# Substitutions in a minibinder against a DUF4158 protein

The target is a DUF4158 domain-containing protein from a Poribacteria bacterium. Its binding site is mostly helical, with a hydrophobic patch beside a group of charged, mainly basic residues.

Target sequence: MPKPTASTTYFFTQAEHEILKSICAYMVGVPCDTALDIPVITIDTFVKQLPKTLRTQLRFALFLFQWAPVIFIGKLRHFTQLDPPDAVRYIDTWAKSRLGVRRKLFRGLRDIAFLGYYSAR

Starting minibinder, 88 residues: MSEKEIKKEKRNKKIMKVILKIIEKKELQGELVAQFLYAYMILQNPELVEKHKKKVFKQSGEEHEEEAKEKLKQKEEFLKEVKEELKK

Co-folded model of the target and the binder:
Amino acid sequence: MPKPTASTTYFFTQAEHEILKSICAYMVGVPCDTALDIPVITIDTFVKQLPKTLRTQLRFALFLFQWAPVIFIGKLRHFTQLDPPDAVRYIDTWAKSRLGVRRKLFRGLRDIAFLGYYSAR
Amino acid sequence: MSEKEIKKEKRNKKIMKVILKIIEKKELQGELVAQFLYAYMILQNPELVEKHKKKVFKQSGEEHEEEAKEKLKQKEEFLKEVKEELKK
């Protein structure tokens, strides 16, 4: 994540930035590398314009998505630490979960990744 | 910054302002984020409608197809509302 300038203040922490890069990579189907820094910065710029309540919900969603493998399936790895096959399966469990709230959170993360990637290109 | 980039940025700021105005009038709902993102993306890139639809249905599968249809309908209704506000 690039350092902020005097005219730029990021909403997401570096850890959240890396979570978003990984989400973008899997949702779009591209490698998770520095090329995704621009899409994630685009997301950050967009999110700063949202009402505080929506910004907080998104931050919570990132936290939950990152930590759920540890919490729900007992793995010693967060989402960003999963090998690609495991990450794809993990994401699919959210997309097709029997719990509506998990599907809702998934839809939000997918849509923001899509926005970031295609708005930056 | 080129004239083309300045014009695009001005349009995007107007779209954002209208969306935020509409959201402020509504009670906060969990689906507003998705509707907001869709409207903002599609108004900037209308060609993405079909790509978004394909992705949504592929990910929902048959089990949640009806839910996906309803959420897309809500997104389209919100987009329509934003378009009407932009005409004012």
């Amino acid at each position: 994540m690039p350092k902020p300038t005097a005219s730029t203040t990021y909403f997401f922490t570096q850890a959240e930035h890396e979570i978003l890069k990984s989400i973008c990579a899997y949702m779009v189907g591209v490698p998770c590398d520095t090329a995704l820094d621009i899409p994630v910065i685009t997301i950050d710029t967009f999110v700063k314009q949202l009402p505080k309540t929506l910004r907080t919900q998104l931050r919570f969603a990132l936290f939950l998505f990152q930590w759920a493998p540890v919490i729900f399936i007992g793995k010693l790895r967060h989402f960003t630490q999963l090998d690609p096959p495991d990450a794809v399966r993990y994401i699919d469990t959210w997309a097709k979960s029997r719990l509506g709230v998990r599907r809702k959170l998934f839809r939000g993360l997918r849509d923001i990744a899509f926005l970031g990637y295609y708005s930056a290109r | 910054m080129s004239e083309k980039e300045i014009k695009k940025e001005k349009r995007n700021k107007k779209i954002m302002k209208v969306i935020l105005k509409i959201i402020e009038k509504k009670e906060l709902q969990g689906e507003l984020v998705a509707q907001f993102l869709y409207a903002y993306m599609i108004l900037q890139n209308p060609e993405l409608v079909e790509k978004h639809k394909k992705k949504v249905f592929k990910q929902s599968g048959e089990e949640h197809e009806e839910e996906a249809k309803e959420k897309l309908k809500q997104k389209e209704e919100f987009l329509k509302e934003v378009k009407e506000e932009l005409k004012k």

The binder's second helix lies against the target's F46, L50, L54, I112 and L115, while its fourth helix faces R103, R107, R110 and D111. All structures and binding effects here, however reasonable they look, are computed and have not been measured. Each mutant is built on and compared with the current lead, initially the starting design.

## Mutant 1: E to A at position 31

Predicted effect of E to A at position 31: affinity-neutral. In helix 2, the binder's E31 rests against target K104 and forms a salt bridge with R107. Alanine keeps neither contact, while binder H52 picks up target F114. The bridge appears dispensable, and the current lead stays.

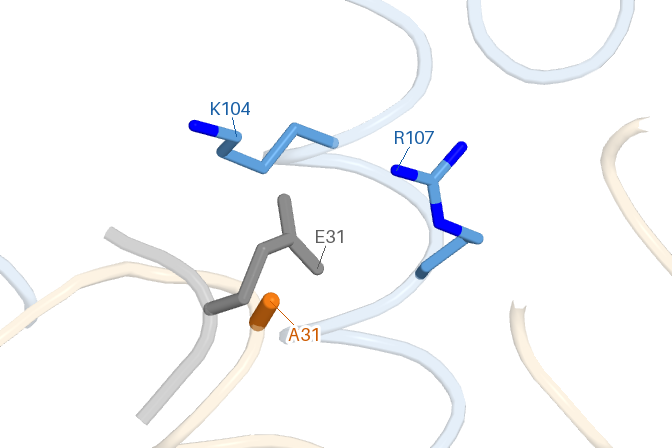
E to A at position 31 near target K104 and R107, with the old side chain gray, the new one orange and target residues blue. The close-ups each come from a single predicted structure, whose polar contacts are dashed; the description keeps to bonds found in a majority of the models.

## Mutant 2: G to E at position 30

G to E at position 30 seems to leave predicted affinity intact. Glycine in helix 2 only grazes target K104, whereas glutamate lies against it. Binder Q59 meanwhile stops packing against target R110, perhaps offsetting the gain. The substitution is not kept.

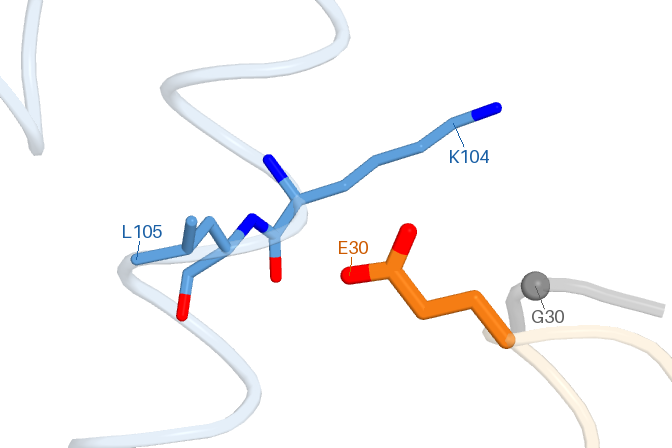
G to E at position 30, with target K104 and L105.

## Mutant 3: L to I at position 37, E to L at position 67

When L to I at position 37 and E to L at position 67 are applied, binding is expected to weaken. The binder's L37 sits among target F46, D111, I112 and L115, and its E67 pairs with target R103 and R107. The mutant cannot be placed reliably. Either isoleucine's branching near the backbone or the lost charge could be responsible, and both substitutions are dropped.

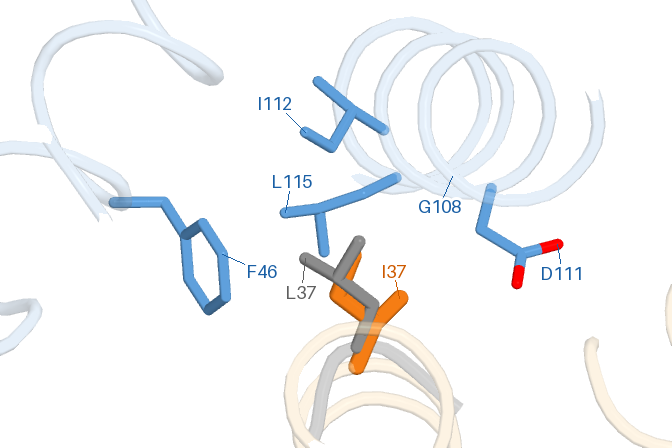
L to I at position 37, with target F46, D111, I112 and L115.

## Mutant 4: Y to L at position 40

Predicted effect of Y to L at position 40: affinity-reducing. The helix 2 tyrosine covers target F46 and L115, and with leucine no dependable binding arrangement emerges. In this background, the interface may rely on the ring's broad surface. Tyrosine stays.

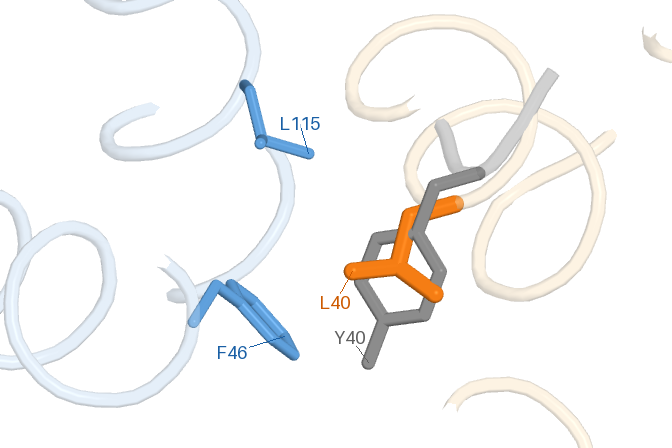
Y to L at position 40, with target F46 and L115.

## Mutant 5: E to K at position 9

E to K at position 9 appears to preserve computed affinity. Neither side chain at this helix 1 position holds a lasting contact with the target, which probably explains why reversing the charge matters little. The current lead is unchanged.

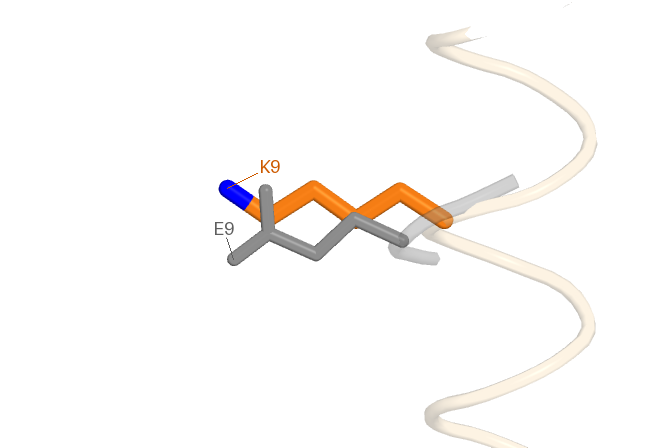
E to K at position 9, with no target residue near enough to draw.

## Mutant 6: H to S at position 64, E to Y at position 67

With H to S at position 64 and E to Y at position 67, modelled binding weakens. The binder's loop residue H64 leans on target K96 and R103, and its E67, in helix 4, bridges R103 and R107. The mutant's position on the target is uncertain, and it is set aside. As in mutant 3, losing the acid is a plausible cause, but neither mutant isolates it.

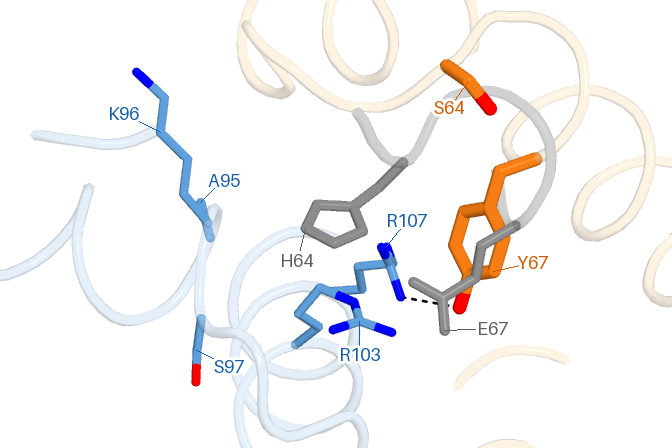
H to S at position 64 and E to Y at position 67, with target K96, R103 and R107.

## Mutant 7: E to D at position 9, L to A at position 37

Predicted effect of E to D at position 9 with L to A at position 37: strongly affinity-enhancing. The binder's D9, like E9, has no stable partner on the target. Its A37 still reaches target F46, D111, I112 and L115, and new contacts appear along helix 2: binder V33, A34 and M41 meet target L58, D111 and Y118, respectively.

A smaller side chain may let the whole helix settle closer, although the two substitutions are not tested separately. Both enter the current lead.

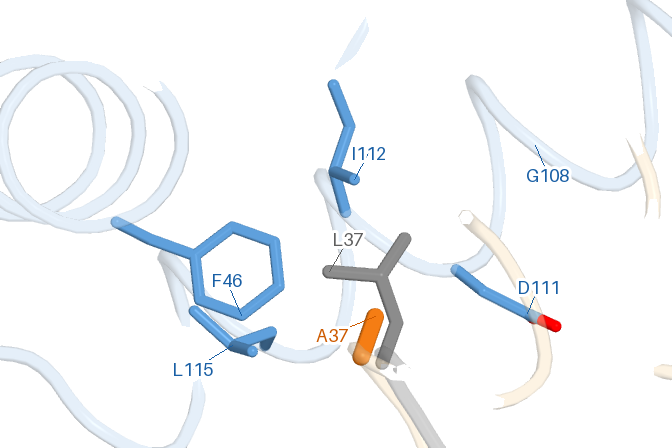
L to A at position 37, with target F46, D111, I112 and L115.

## Mutant 8: Q to S at position 29

Q to S at position 29 seems to enhance predicted affinity. Both residues, in the loop before helix 2, merely brush target L54. Farther away, binder N45 gains a hydrogen bond to the backbone of target Y118, but the local contacts do not explain the result. S29 is carried forward.

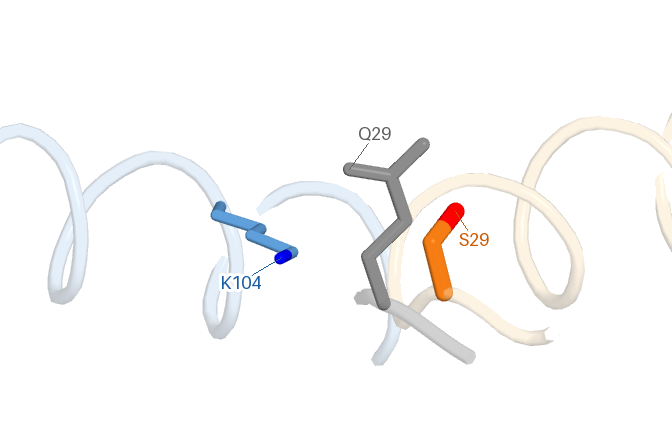
Q to S at position 29, with target K104.

## Mutant 9: Q to T at position 44, S to E at position 60

When Q to T at position 44 and S to E at position 60 are applied, binding is expected to weaken sharply. The shorter threonine loses glutamine's hydrogen bond to target S119. In helix 3, serine hardly reaches target K96, whereas glutamate contacts R107 and forms a salt bridge with R110. Binder H64 also loses its hydrogen bond to the backbone of target K96. The new bridge apparently cannot repay these losses, and neither substitution is kept.

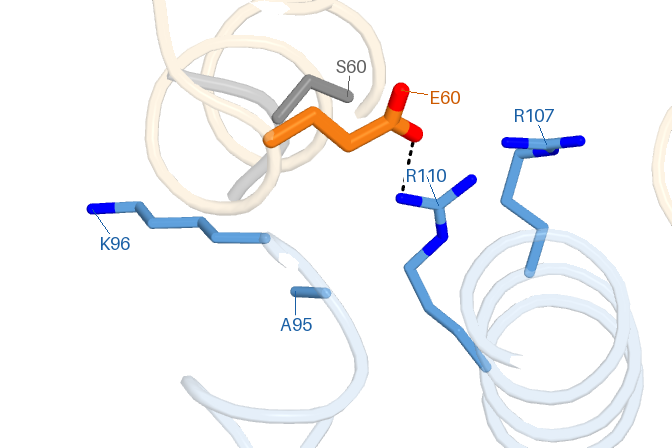
S to E at position 60, with target K96, R107 and R110.

## Mutant 10: Y to R at position 40

Predicted effect of Y to R at position 40: strongly affinity-reducing. The current lead's tyrosine rests on target L115, while the arginine mutant yields no trustworthy complex. Placing a charge against this hydrophobic surface is probably costly. Tyrosine remains.

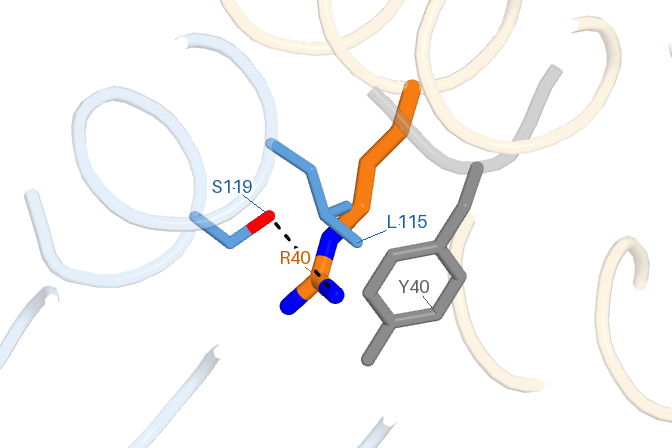
Y to R at position 40, with target L115 and S119.

## Mutant 11: A to V at position 37, Y to Q at position 40

A to V at position 37 with Y to Q at position 40 seems to diminish computed affinity greatly. Valine retains target D111 and L115 but loses F46 and I112. Glutamine trades packing against L115 for a hydrogen bond to target S119.

Binder A34 and M41 also part from target D111 and L115, respectively, and binder E31 switches its salt bridge from target R107 to K104. Crowding and lost hydrophobic cover may both contribute. The pair is dropped.

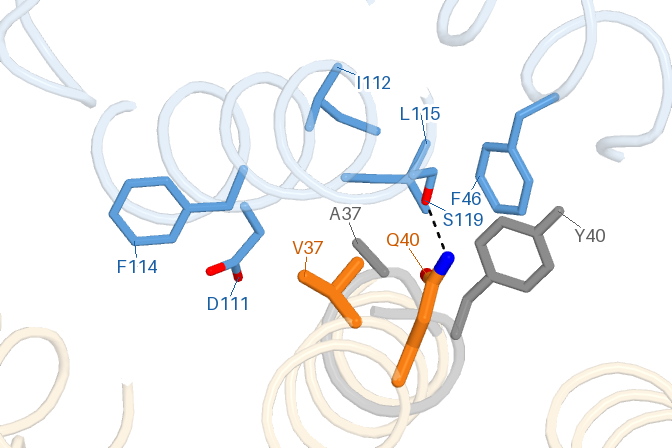
A to V at position 37 and Y to Q at position 40, with target F46, D111, I112, L115 and S119.

## Mutant 12: A to W at position 37

When A to W at position 37 is applied, modelled binding weakens greatly. Tryptophan touches target I112 and L115 but gives up F46 and D111. Binder A34, Y40 and M41 lose their respective contacts with target D111, L115 and Y118, suggesting that the large ring props helix 2 away from the surface. Alanine stays.

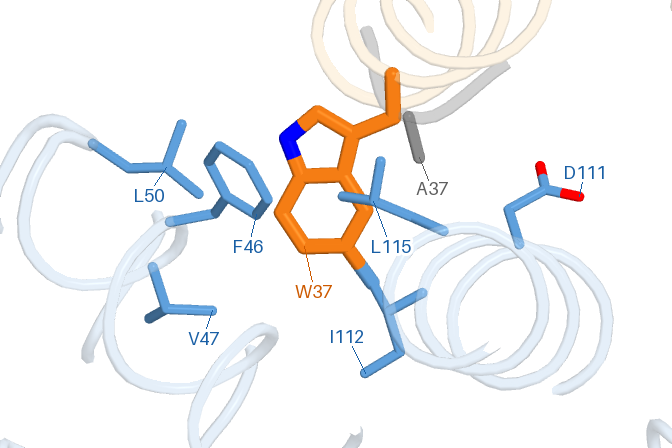
A to W at position 37, with target F46, D111, I112 and L115.

## Mutant 13: A to S at position 34

Predicted effect of A to S at position 34: affinity-enhancing. Serine preserves alanine's packing against target D111 and adds a hydrogen bond to it. A hydroxyl likely suits this spot because it gives the carboxylate a partner while adding little bulk to helix 2. S34 joins the current lead.

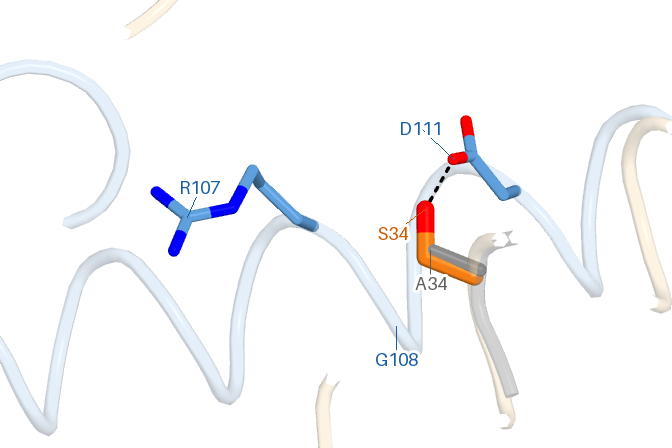
A to S at position 34, with target R107, G108 and D111.

## Mutant 14: K to D at position 8, H to W at position 64

K to D at position 8 with H to W at position 64 seems to leave predicted affinity intact. Either residue at position 8, in helix 1, only skims target R121. Tryptophan keeps histidine's packing against target K96 and R103 and its hydrogen bond to the K96 backbone, losing the one to S97. The loop's role appears largely preserved, and the current lead stands.

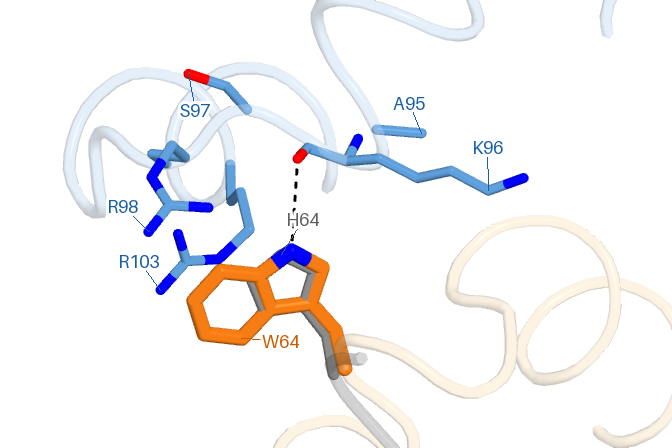
H to W at position 64, with target K96, S97 and R103.

## Mutant 15: G to I at position 30, F to S at position 36

When G to I at position 30 and F to S at position 36 are applied, binding is expected to strengthen. Where glycine makes only glancing contacts, isoleucine nestles against target L58, K104 and L105, and its backbone hydrogen-bonds to Q57. Serine gives up phenylalanine's packing against target F46, L50 and L54, but binder L20 now reaches L50, and binder L28 reaches T53 and L54.

Isoleucine may fill an empty hydrophobic space while removing the ring lets neighbors close in. Their contributions cannot be separated, and both are carried forward.

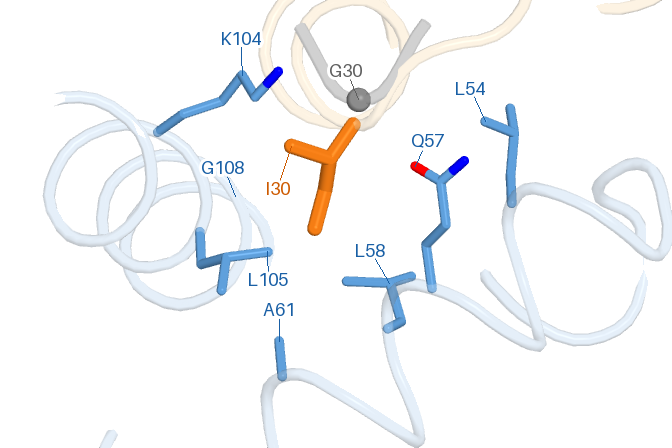
G to I at position 30, with target Q57, L58, K104 and L105.

## Mutant 16: Y to L at position 40

Predicted effect of Y to L at position 40 in this background: affinity-neutral. Leucine covers target F46 and L115 as tyrosine does. Binder S36 and Q44 gain contacts with target F46 and S119, respectively, while binder L28 loses target T53. The contrast with mutant 4 suggests that a better-seated helix depends less on the ring. The current lead keeps tyrosine.

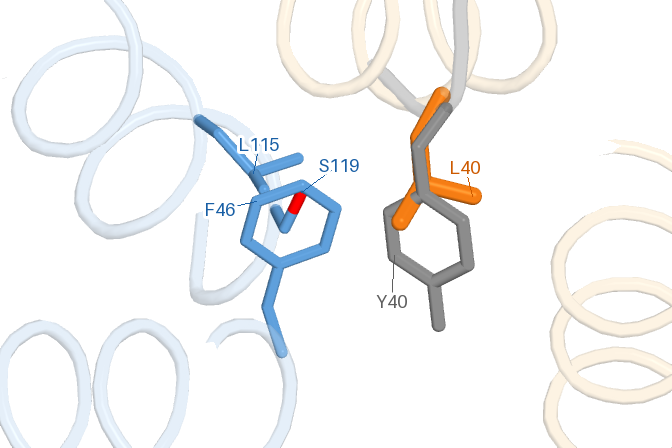
Y to L at position 40, with target F46, L115 and S119.

## The resulting design

Mutant 15 is the best design overall, with predicted binding far stronger than that of the start. It differs by carrying D9, S29, I30, S34, S36 and A37.

Final sequence: MSEKEIKKDKRNKKIMKVILKIIEKKELSIELVSQSAYAYMILQNPELVEKHKKKVFKQSGEEHEEEAKEKLKQKEEFLKEVKEELKK

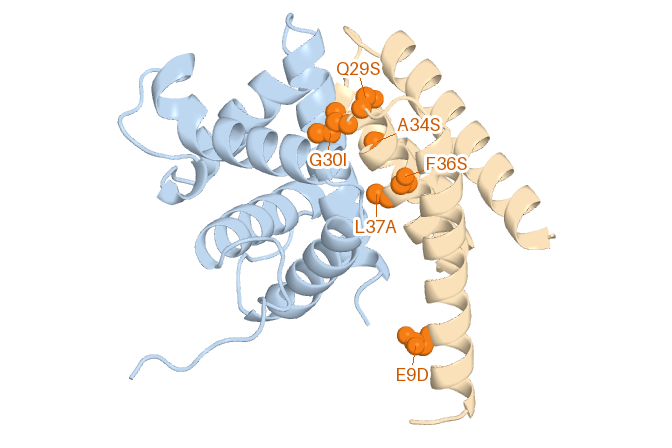
The final complex, with the target pale blue, the binder pale orange and side chains that differ from the start as orange spheres.

## What this target wants from a binder

The predictions favor a closely seated helix 2. That means a small alanine at binder position 37, a compact hydrogen-bond donor at 34 facing target D111, and a hydrophobic side chain at 40 over target F46 and L115. Tyrosine is the safer choice there, since leucine's fit depends on the background. They also favor serine at 29, and isoleucine at 30 together with serine at 36.

An acid at binder position 67, facing target R103 and R107, seems worth keeping, though that evidence comes only from paired substitutions. Positions 9 and 31 look more forgiving. The predictions argue against bulk at 37, a charged or strongly polar residue at 40, and trading existing hydrogen bonds for a new salt bridge.